The target is a tail assembly chaperone from Xanthomonas.

Target sequence: MSIKRGQAPKKIAAPLKFAGVAEKFQLDVVFINRKPSEVDALIAEGKSVSEVILFLLDSWDTDYPLSVEGINELEDDHMGVCQGIIQGYYRARRVDLEKN

Starting nanobody, numbered sequentially along the chain: QVQLQESGGGLVQAGGSLRLSCAASGSISSDDSMGWYRQAPGKLRELVAAIISERLIDYADSVKGRFTISRDNAKNTVYLQMNSLKAEDTAVYYCNAFVGRGDVLENYWGQGTQVTVSS

The predicted pose of the binder on its target:
């Protein structure tokens, strides 16, 4: 089945699983499939990681508000989680060559 | 298991420069994120700079234009070049990595290296 223009998924459901020394948890998100150039533009504008995350998320399964303030609170409570969310985004949209 | 070892901290005069290194041992790939946080006495640990999945470099506003993060994938090492240092940069600097293991993102921290900026 050949791939055609317009078939890229618009949203990506991703179960993000985190493991650290003190805790393990899962954050279920729905990402908006943004073009790399759109993300790069936000970075070039000097947007914060929280602003980039807000641009990438359609929804998530936590009672933290989906806002810059809520994302910052999540990071304060679970240090490093913002890096993990962005890493999860790029992992979720990657296409890898399937091995035999 | 990934282990992170910081080096390069020390005492430096205000306006000076310092280069921090963090070497990762164990299985880490260029798709994994590495970065630096810092914690000053009596304050919460805060992000300084991170390279996220080879694509996004994030800096705290307080260090933009003065600090540069870079990564040498062949050595599995991340660097923080710190220029125009100020007294408020005095802190313990911690290396951080998020490593993908199957469907899990594993968070690792180094033991920290002290940076002291004297006036």
């Amino acid at each position: 089945m050949s791939i055609k223009r317009g078939q890229a998924p618009k949203k990506i459901a991703a179960p993000l699983k985190f493991a650290g020394v003190a805790e393990k948890f899962q954050l279920d998100v729905v990402f908006i499939n943004r073009k790399p150039s759109e993300v790069d533009a936000l970075i070039a504008e000097g947007k914060s990681v929280s602003e980039v995350i807000l641009f990438l998320l359609d929804s998530w399964d936590t009672d933290y508000p989906l806002s810059v303030e809520g994302i910052n609170e999540l990071e304060d409570d679970h240090m490093g989680v913002c890096q993990g969310i962005i890493q999860g985004y790029y992992r979720a949209r990657r296409v890898d060559l399937e091995k035999n | 298991q990934v282990q992170l070892q910081e080096s390069g901290g020390g005492l430096v005069q205000a306006g000076g420069s310092l280069r921090l290194s963090c070497a990762a041992s164990g299985s880490i790939s260029s798709d994994d994120s590495m970065g630096w946080y810092r914690q000053a006495p009596g304050k919460l640990r805060e992000l300084v700079a991170a390279i996220i999945s080879e694509r996004l470099i994030d800096y705290a506003d307080s260090v933009k234009g003065r600090f540069t993060i870079s990564r040498d994938n062949a050595k599995n090492t991340v660097y923080l070049q710190m220029n125009s240092l100020k007294a408020e940069d005095t802190a313990v600097y911690y290396c951080n990595a998020f490593v993908g293991r199957g469907d899990v993102l594993e968070n690792y921290w180094g033991q920290g290296t002290q940076v002291t900026v004297s006036s």

Nothing here was measured; every structure and outcome is a computed prediction.

Q: What happens if we mutate the binder's leucine 105 to glutamine and glutamate 106 to aspartate? In CDR3, Leu105 pairs its backbone with target Lys17 and Ala19 and nestles against target Phe18, Gly84, Gln87 and Arg91. Glu106 only grazes target Ala19.

A: The pair is computed to be unfavorable, and the starting design stays. No reliable pose emerges, so neither mutation can be singled out.

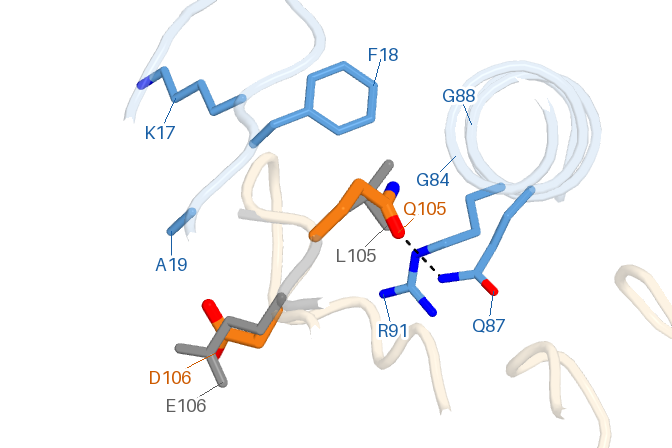
Leucine 105 to glutamine and glutamate 106 to aspartate near target Phe18 and Ala19, with old side chains gray, new ones orange and target residues blue. Here and below, any dashes link polar atoms that lie close in one sampled model; the description keeps to bonds found in a majority of the models.

Q: What about leucine 105 to valine alone, against that same patch?

A: This is computed to be strongly unfavorable and is dropped, with no dependable pose. Valine is hydrophobic too, but shorter and branched nearer the backbone, so leucine's reach and shape probably matter.

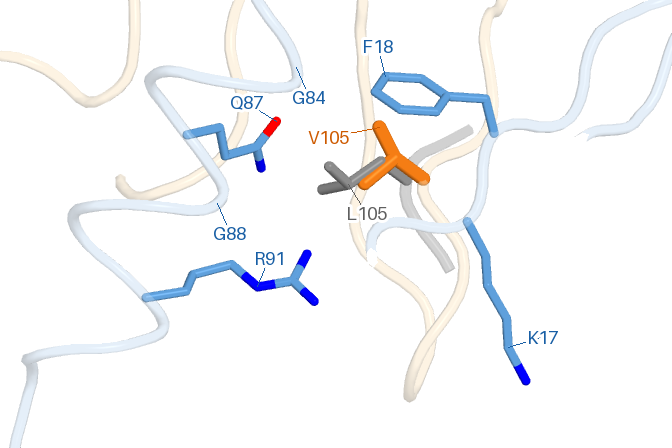
Leucine 105 to valine beside target Phe18, Gly84 and Gln87.

Q: In CDR2, Leu56 rests on the target's helical residues Ile43 and Ile86. How does leucine 56 to phenylalanine fare?

A: It is computed to be about neutral, so leucine stays. The ring touches target Ile43, Val49 and Val52, apparently trading one set of hydrophobic contacts for a comparable one.

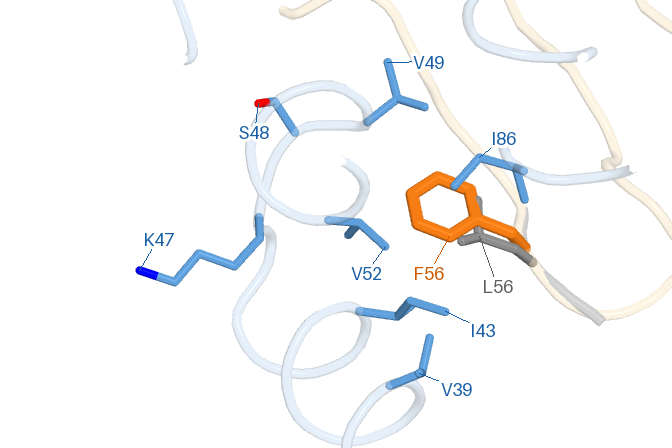
Leucine 56 to phenylalanine among target Ile43, Val49, Val52 and Ile86.

Q: Suppose we combine aspartate 31 to serine with leucine 105 to tyrosine? Asp31, in CDR1, forms a salt bridge with target Arg94, while Leu105 lies between the target's strand and helix.

A: The mutant is computed to be unfavorable and is set aside. Its placement is uncertain; the missing charge, the bulkier ring or both could be responsible.

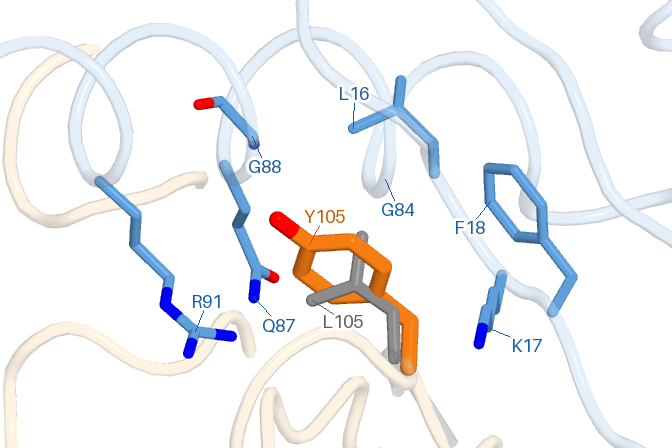
Leucine 105 to tyrosine near target Phe18, Gly84 and Arg91.

Q: Arg55 of CDR2 lies against target Tyr90. What does arginine 55 to aspartate do?

A: The charge reversal is computed to be unfavorable, and arginine remains. There is no trustworthy pose, but a short carboxylate would plausibly cover the aromatic ring poorly and might be repelled by nearby target Asp40.

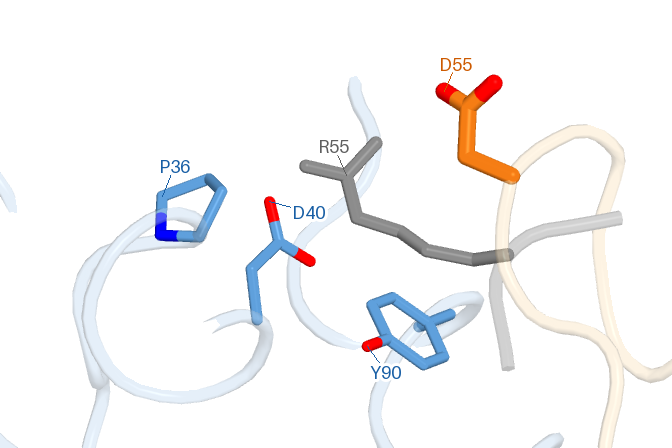
Arginine 55 to aspartate near target Pro36, Asp40 and Tyr90.

Q: How about serine 53 to asparagine with glycine 100 to arginine? Ser53, in CDR2, touches target Tyr90, and Gly100, in CDR3, just brushes target Gln87 and Arg91.

A: Together they are computed to be unfavorable and are discarded. The binder cannot be placed with confidence, so crowding at target Tyr90 and repulsion from target Arg91 are only guesses.

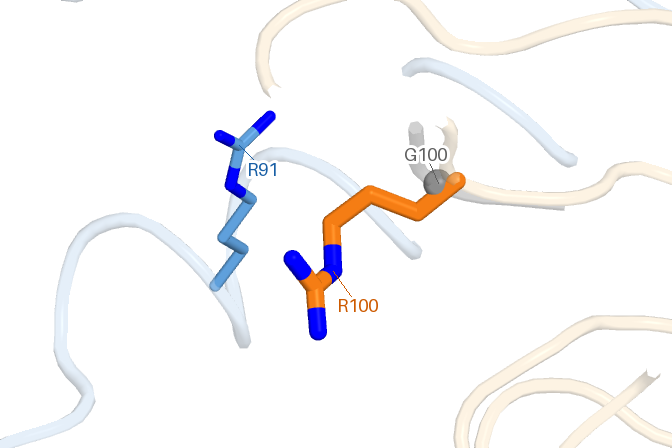
Glycine 100 to arginine beside target Arg91.

Q: And glycine 100 to threonine alone, starting from the same faint contacts?

A: This is computed to be favorable and becomes the best design so far. Thr100 hydrogen-bonds to target Gln87 and leans on target Arg91. Its hydroxyl and methyl groups seem to use space that glycine leaves empty.

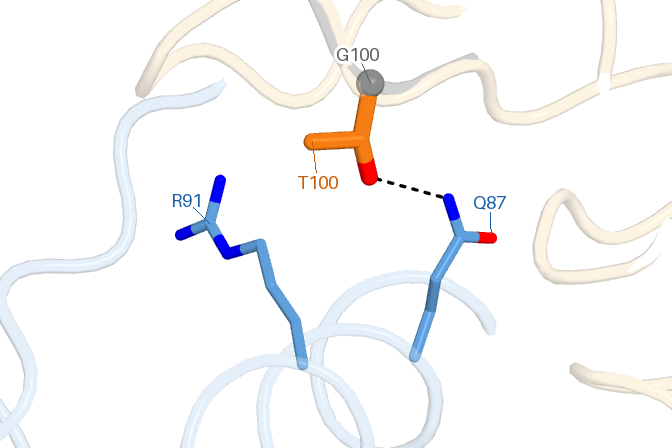
Glycine 100 to threonine beside target Gln87 and Arg91.

Q: With Thr100 in place, what follows from serine 33 to alanine and valine 104 to isoleucine? Ser33, in CDR1, hydrogen-bonds to target Gln87 through both backbone and side chain. Val104, in CDR3, touches target Lys17.

A: The result is computed to be unfavorable, and neither is kept. Ala33 retains only the backbone bond, Ile104 still meets target Lys17, and Leu56 loses target Val52. The missing hydroxyl is a plausible cost, though it is not tested alone.

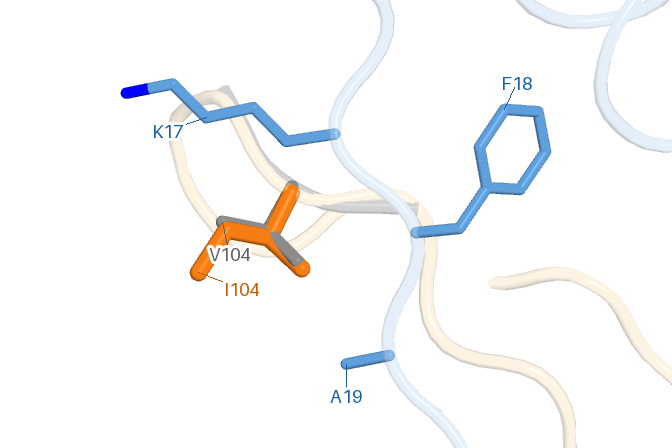
Valine 104 to isoleucine beside target Lys17, Phe18 and Ala19.

Q: What if serine 33 to valine comes with aspartate 103 to leucine? Ser33 bonds to target Gln87, and Asp103 of CDR3 forms a salt bridge with target Lys17.

A: Computed to be strongly unfavorable, this mutant is dropped. It has no reliable pose. Both mutations replace a polar partner with hydrocarbon, which may leave target groups unsatisfied.

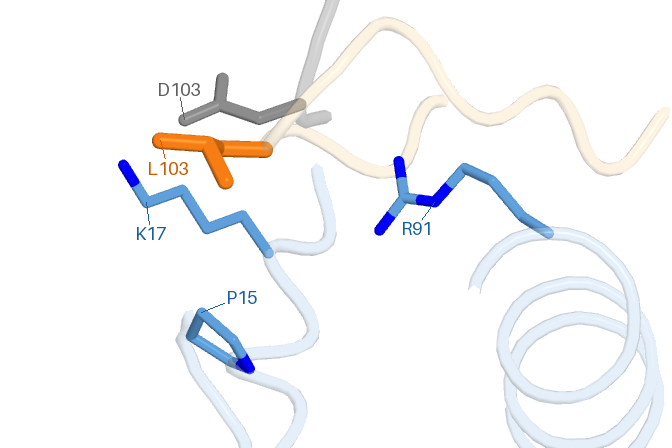
Aspartate 103 to leucine, laid onto the earlier design's pose, near target Pro15, Lys17 and Arg91.

Q: In CDR3, Asn96 hydrogen-bonds to target Gln83, and Thr100 engages target Gln87 and Arg91. What comes of asparagine 96 to phenylalanine with threonine 100 to serine?

A: The change is computed to be roughly neutral and is not adopted. Phe96 rests against target Gln83 without the hydrogen bond, while Ser100 keeps its bond to target Gln87 but leaves target Arg91. Both may be tolerated, or their effects may cancel.

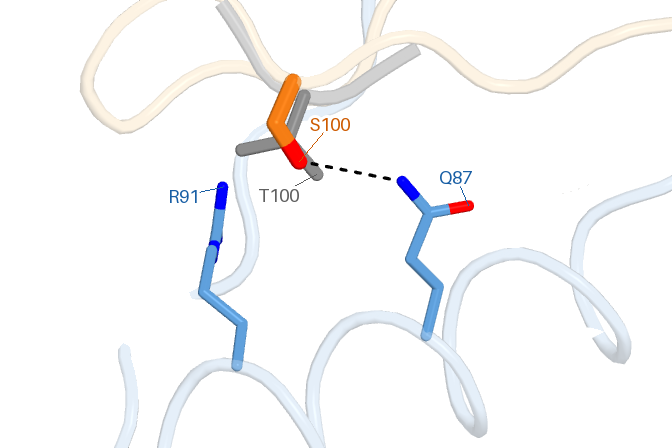
Threonine 100 to serine beside target Gln87 and Arg91.

Q: How do aspartate 32 to tyrosine and glutamate 106 to glutamine fare? Asp32, in CDR1, hydrogen-bonds to target Gln87, while Glu106 hardly reaches target Ala19.

A: They are computed to be unfavorable and are left behind. Gln106 now touches target Ala19 and bonds to its backbone, but Tyr32 only skims target Gln87. The new contacts apparently fail to repay the costs, which may include accommodating a large ring.

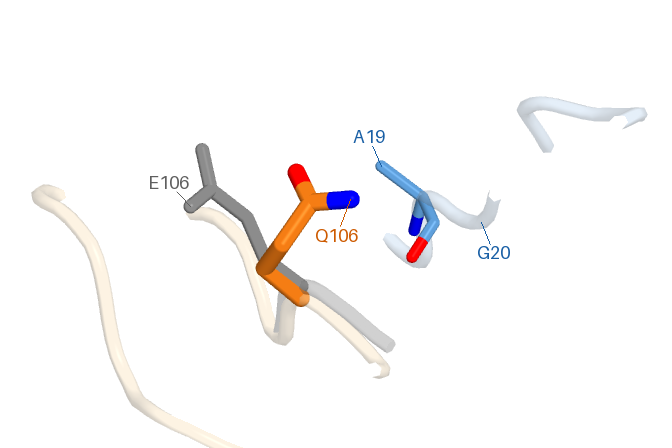
Glutamate 106 to glutamine beside target Ala19 and Gly20.

Q: What if leucine 56 to phenylalanine is paired with phenylalanine 98 to isoleucine? Leu56 now touches target Ile43, Val49 and Val52. Phe98, in CDR3, contacts target Phe18, Gly80, Gln83 and Gly84, and its backbone bonds to target Gln87.

A: The pair is computed to be strongly favorable, and both join Thr100 in the best design so far. Phe56 meets target Ile43, Val52 and Ile86. Ile98 sits against target Gly80 and Gln87 and keeps the backbone bond, though Asp32 loses its own bond to that glutamine. Since Phe56 alone is neutral in the starting design, a better fit of isoleucine against the helix is plausible, but the two may act jointly.

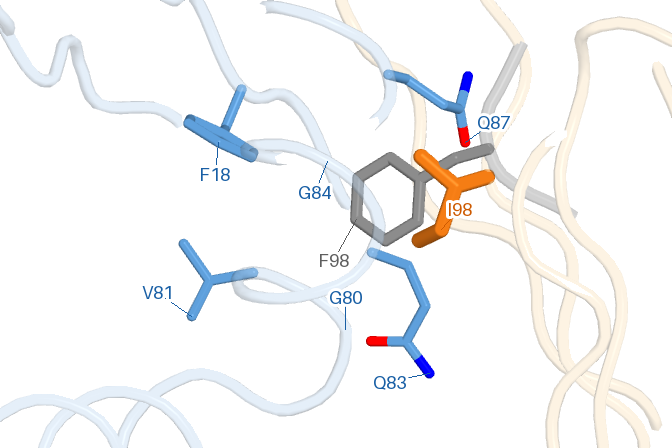
Phenylalanine 98 to isoleucine among target Phe18, Gly80, Gln83 and Gln87.

Q: Val104 lies against Lys17 on the target's strand. What does valine 104 to tyrosine do?

A: It is computed to make little difference, so valine stays. Tyr104 touches target Ala19 as well as Lys17, which suggests room for a ring but little reward for one.

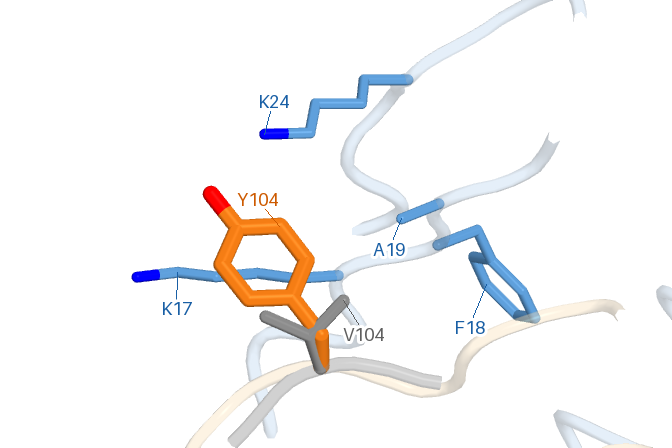
Valine 104 to tyrosine near target Lys17, Ala19 and Lys24.

Q: What about aspartate 58 to phenylalanine with glycine 102 to alanine? Asp58, in CDR2, abuts target Val49, and Gly102, in CDR3, has only glancing contact with target Arg91.

A: This mutant is computed to be favorable, and both mutations enter the best design so far. Phe58 covers target Ser48 and Val49, while Ala102 makes no lasting contact. Framework Lys64 gains a bond to the backbone of target Gly46, and Asp32 regains target Gln87. A ring probably suits the target's valine better than a carboxylate does, although alanine could contribute by shaping its loop.

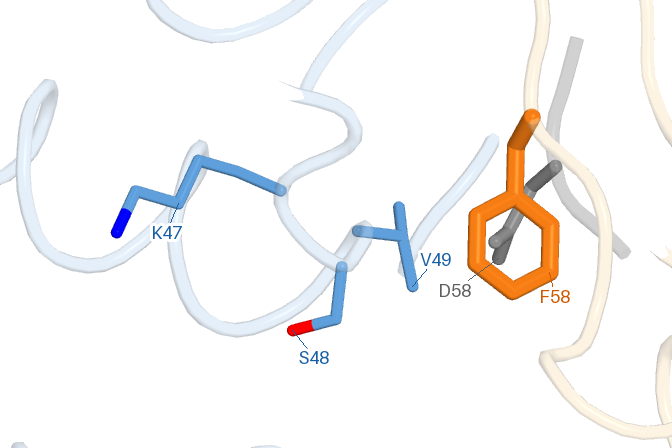
Aspartate 58 to phenylalanine beside target Lys47, Ser48 and Val49.

Q: Ile98 now touches target Gly80, Gln83 and Gln87, and Leu105 touches target Leu16, Phe18, Gly84 and Gln87. What follows from isoleucine 98 to glutamate and leucine 105 to threonine?

A: The combination is computed to be strongly unfavorable and is rejected. Glu98 bonds to the backbone of target Gly84 but loses target Gln87. Thr105 keeps the strand pairing, yet its packing shrinks to target Phe18. Burying a charge and giving up hydrophobic contact could both be costly.

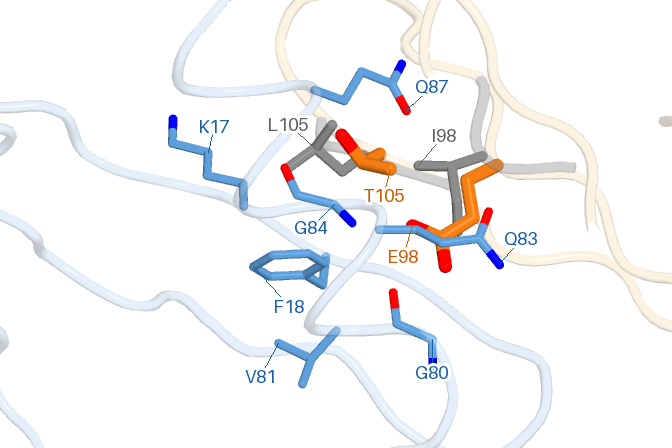
Leucine 105 to threonine and isoleucine 98 to glutamate near target Phe18, Gly84 and Gln87.

Q: How does serine 53 to glutamine fare with leucine 105 to tryptophan? Ser53 rests on target Tyr90, and Leu105 occupies its niche beside target Phe18.

A: The pair is computed to be unfavorable and is not kept. Trp105 adds target Gly88 and Arg91 and a bond to the backbone of target Gly84, while Gln53 scarcely reaches the target. Asp32 and the Ser33 backbone lose their bonds to target Gln87, and Arg55 leaves target Tyr90. The extra bulk may displace neighboring loops.

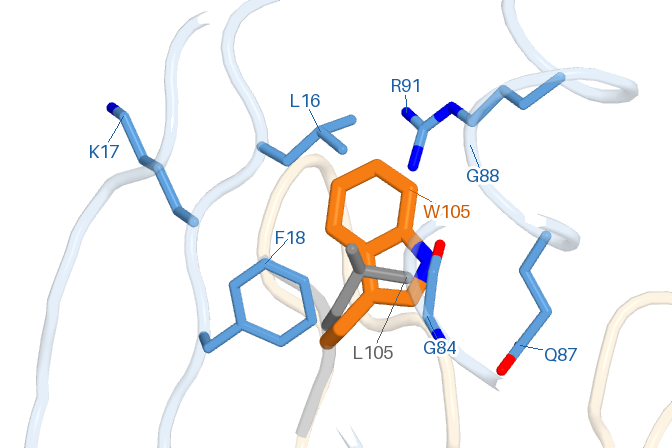
Leucine 105 to tryptophan among target Phe18, Gly84, Gly88 and Arg91.

Q: What does aspartate 31 to serine do alone, given the salt bridge from Asp31 to target Arg94?

A: It is computed to be about neutral, and aspartate stays. Ser31 only grazes target Gln87 and Arg94, so the bridge seems to add little. That casts suspicion on Tyr105 in the earlier pairing, although the surrounding design differs.

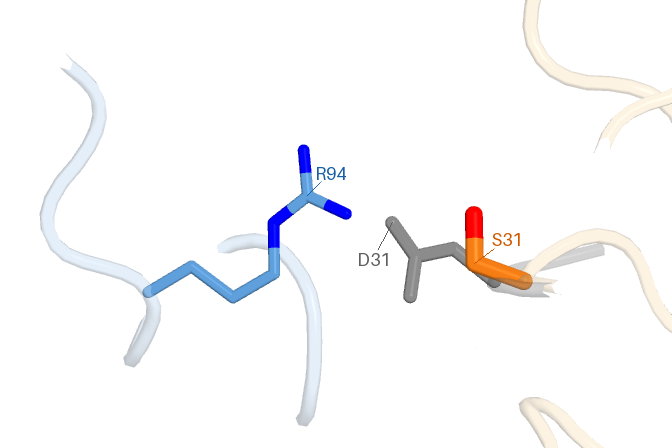
Aspartate 31 to serine beside target Arg94.

The best design overall carries Phe56, Phe58, Ile98, Thr100 and Ala102. It is computed to be far more favorable than the start, with a confidently predicted interface.

Final sequence: QVQLQESGGGLVQAGGSLRLSCAASGSISSDDSMGWYRQAPGKLRELVAAIISERFIFYADSVKGRFTISRDNAKNTVYLQMNSLKAEDTAVYYCNAIVTRADVLENYWGQGTQVTVSS

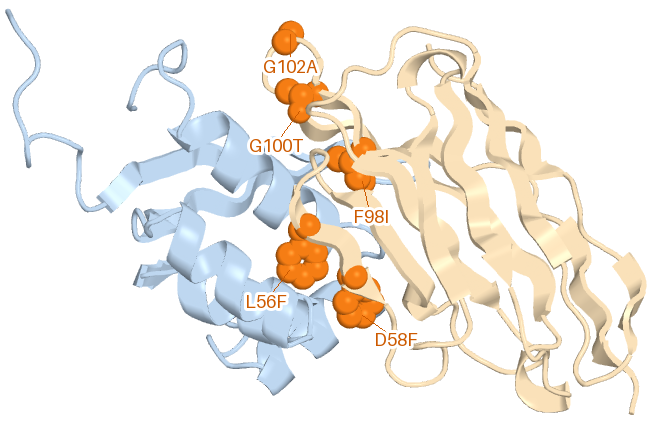
The final complex, with the target pale blue, the binder pale orange and side chains that differ from the start as orange spheres.

The predictions favor a binder whose backbone at positions 105 and 107 pairs with the target's strand, with leucine at 105 reaching target Phe18 and the adjacent helix. Every mutant replacing that leucine fares worse, though only valine is tested alone. They favor isoleucine at 98 together with phenylalanines at 56 and 58, those rings covering the hydrophobic patch around target Val49. Target Gln87 appears best served by small hydroxyl-bearing side chains at 33 and 100, and target Tyr90 by Ser53 and Arg55. Framework Tyr37, Arg45 and Trp109 cover target Met79 but are untested, while positions 31 and 104 tolerate some change.

The predictions argue against aspartate at 55 and, from paired mutations, against a charge at 98, larger side chains at 53 and hydrophobic replacements at 33 and 103. Added contacts alone do not ensure a more favorable prediction.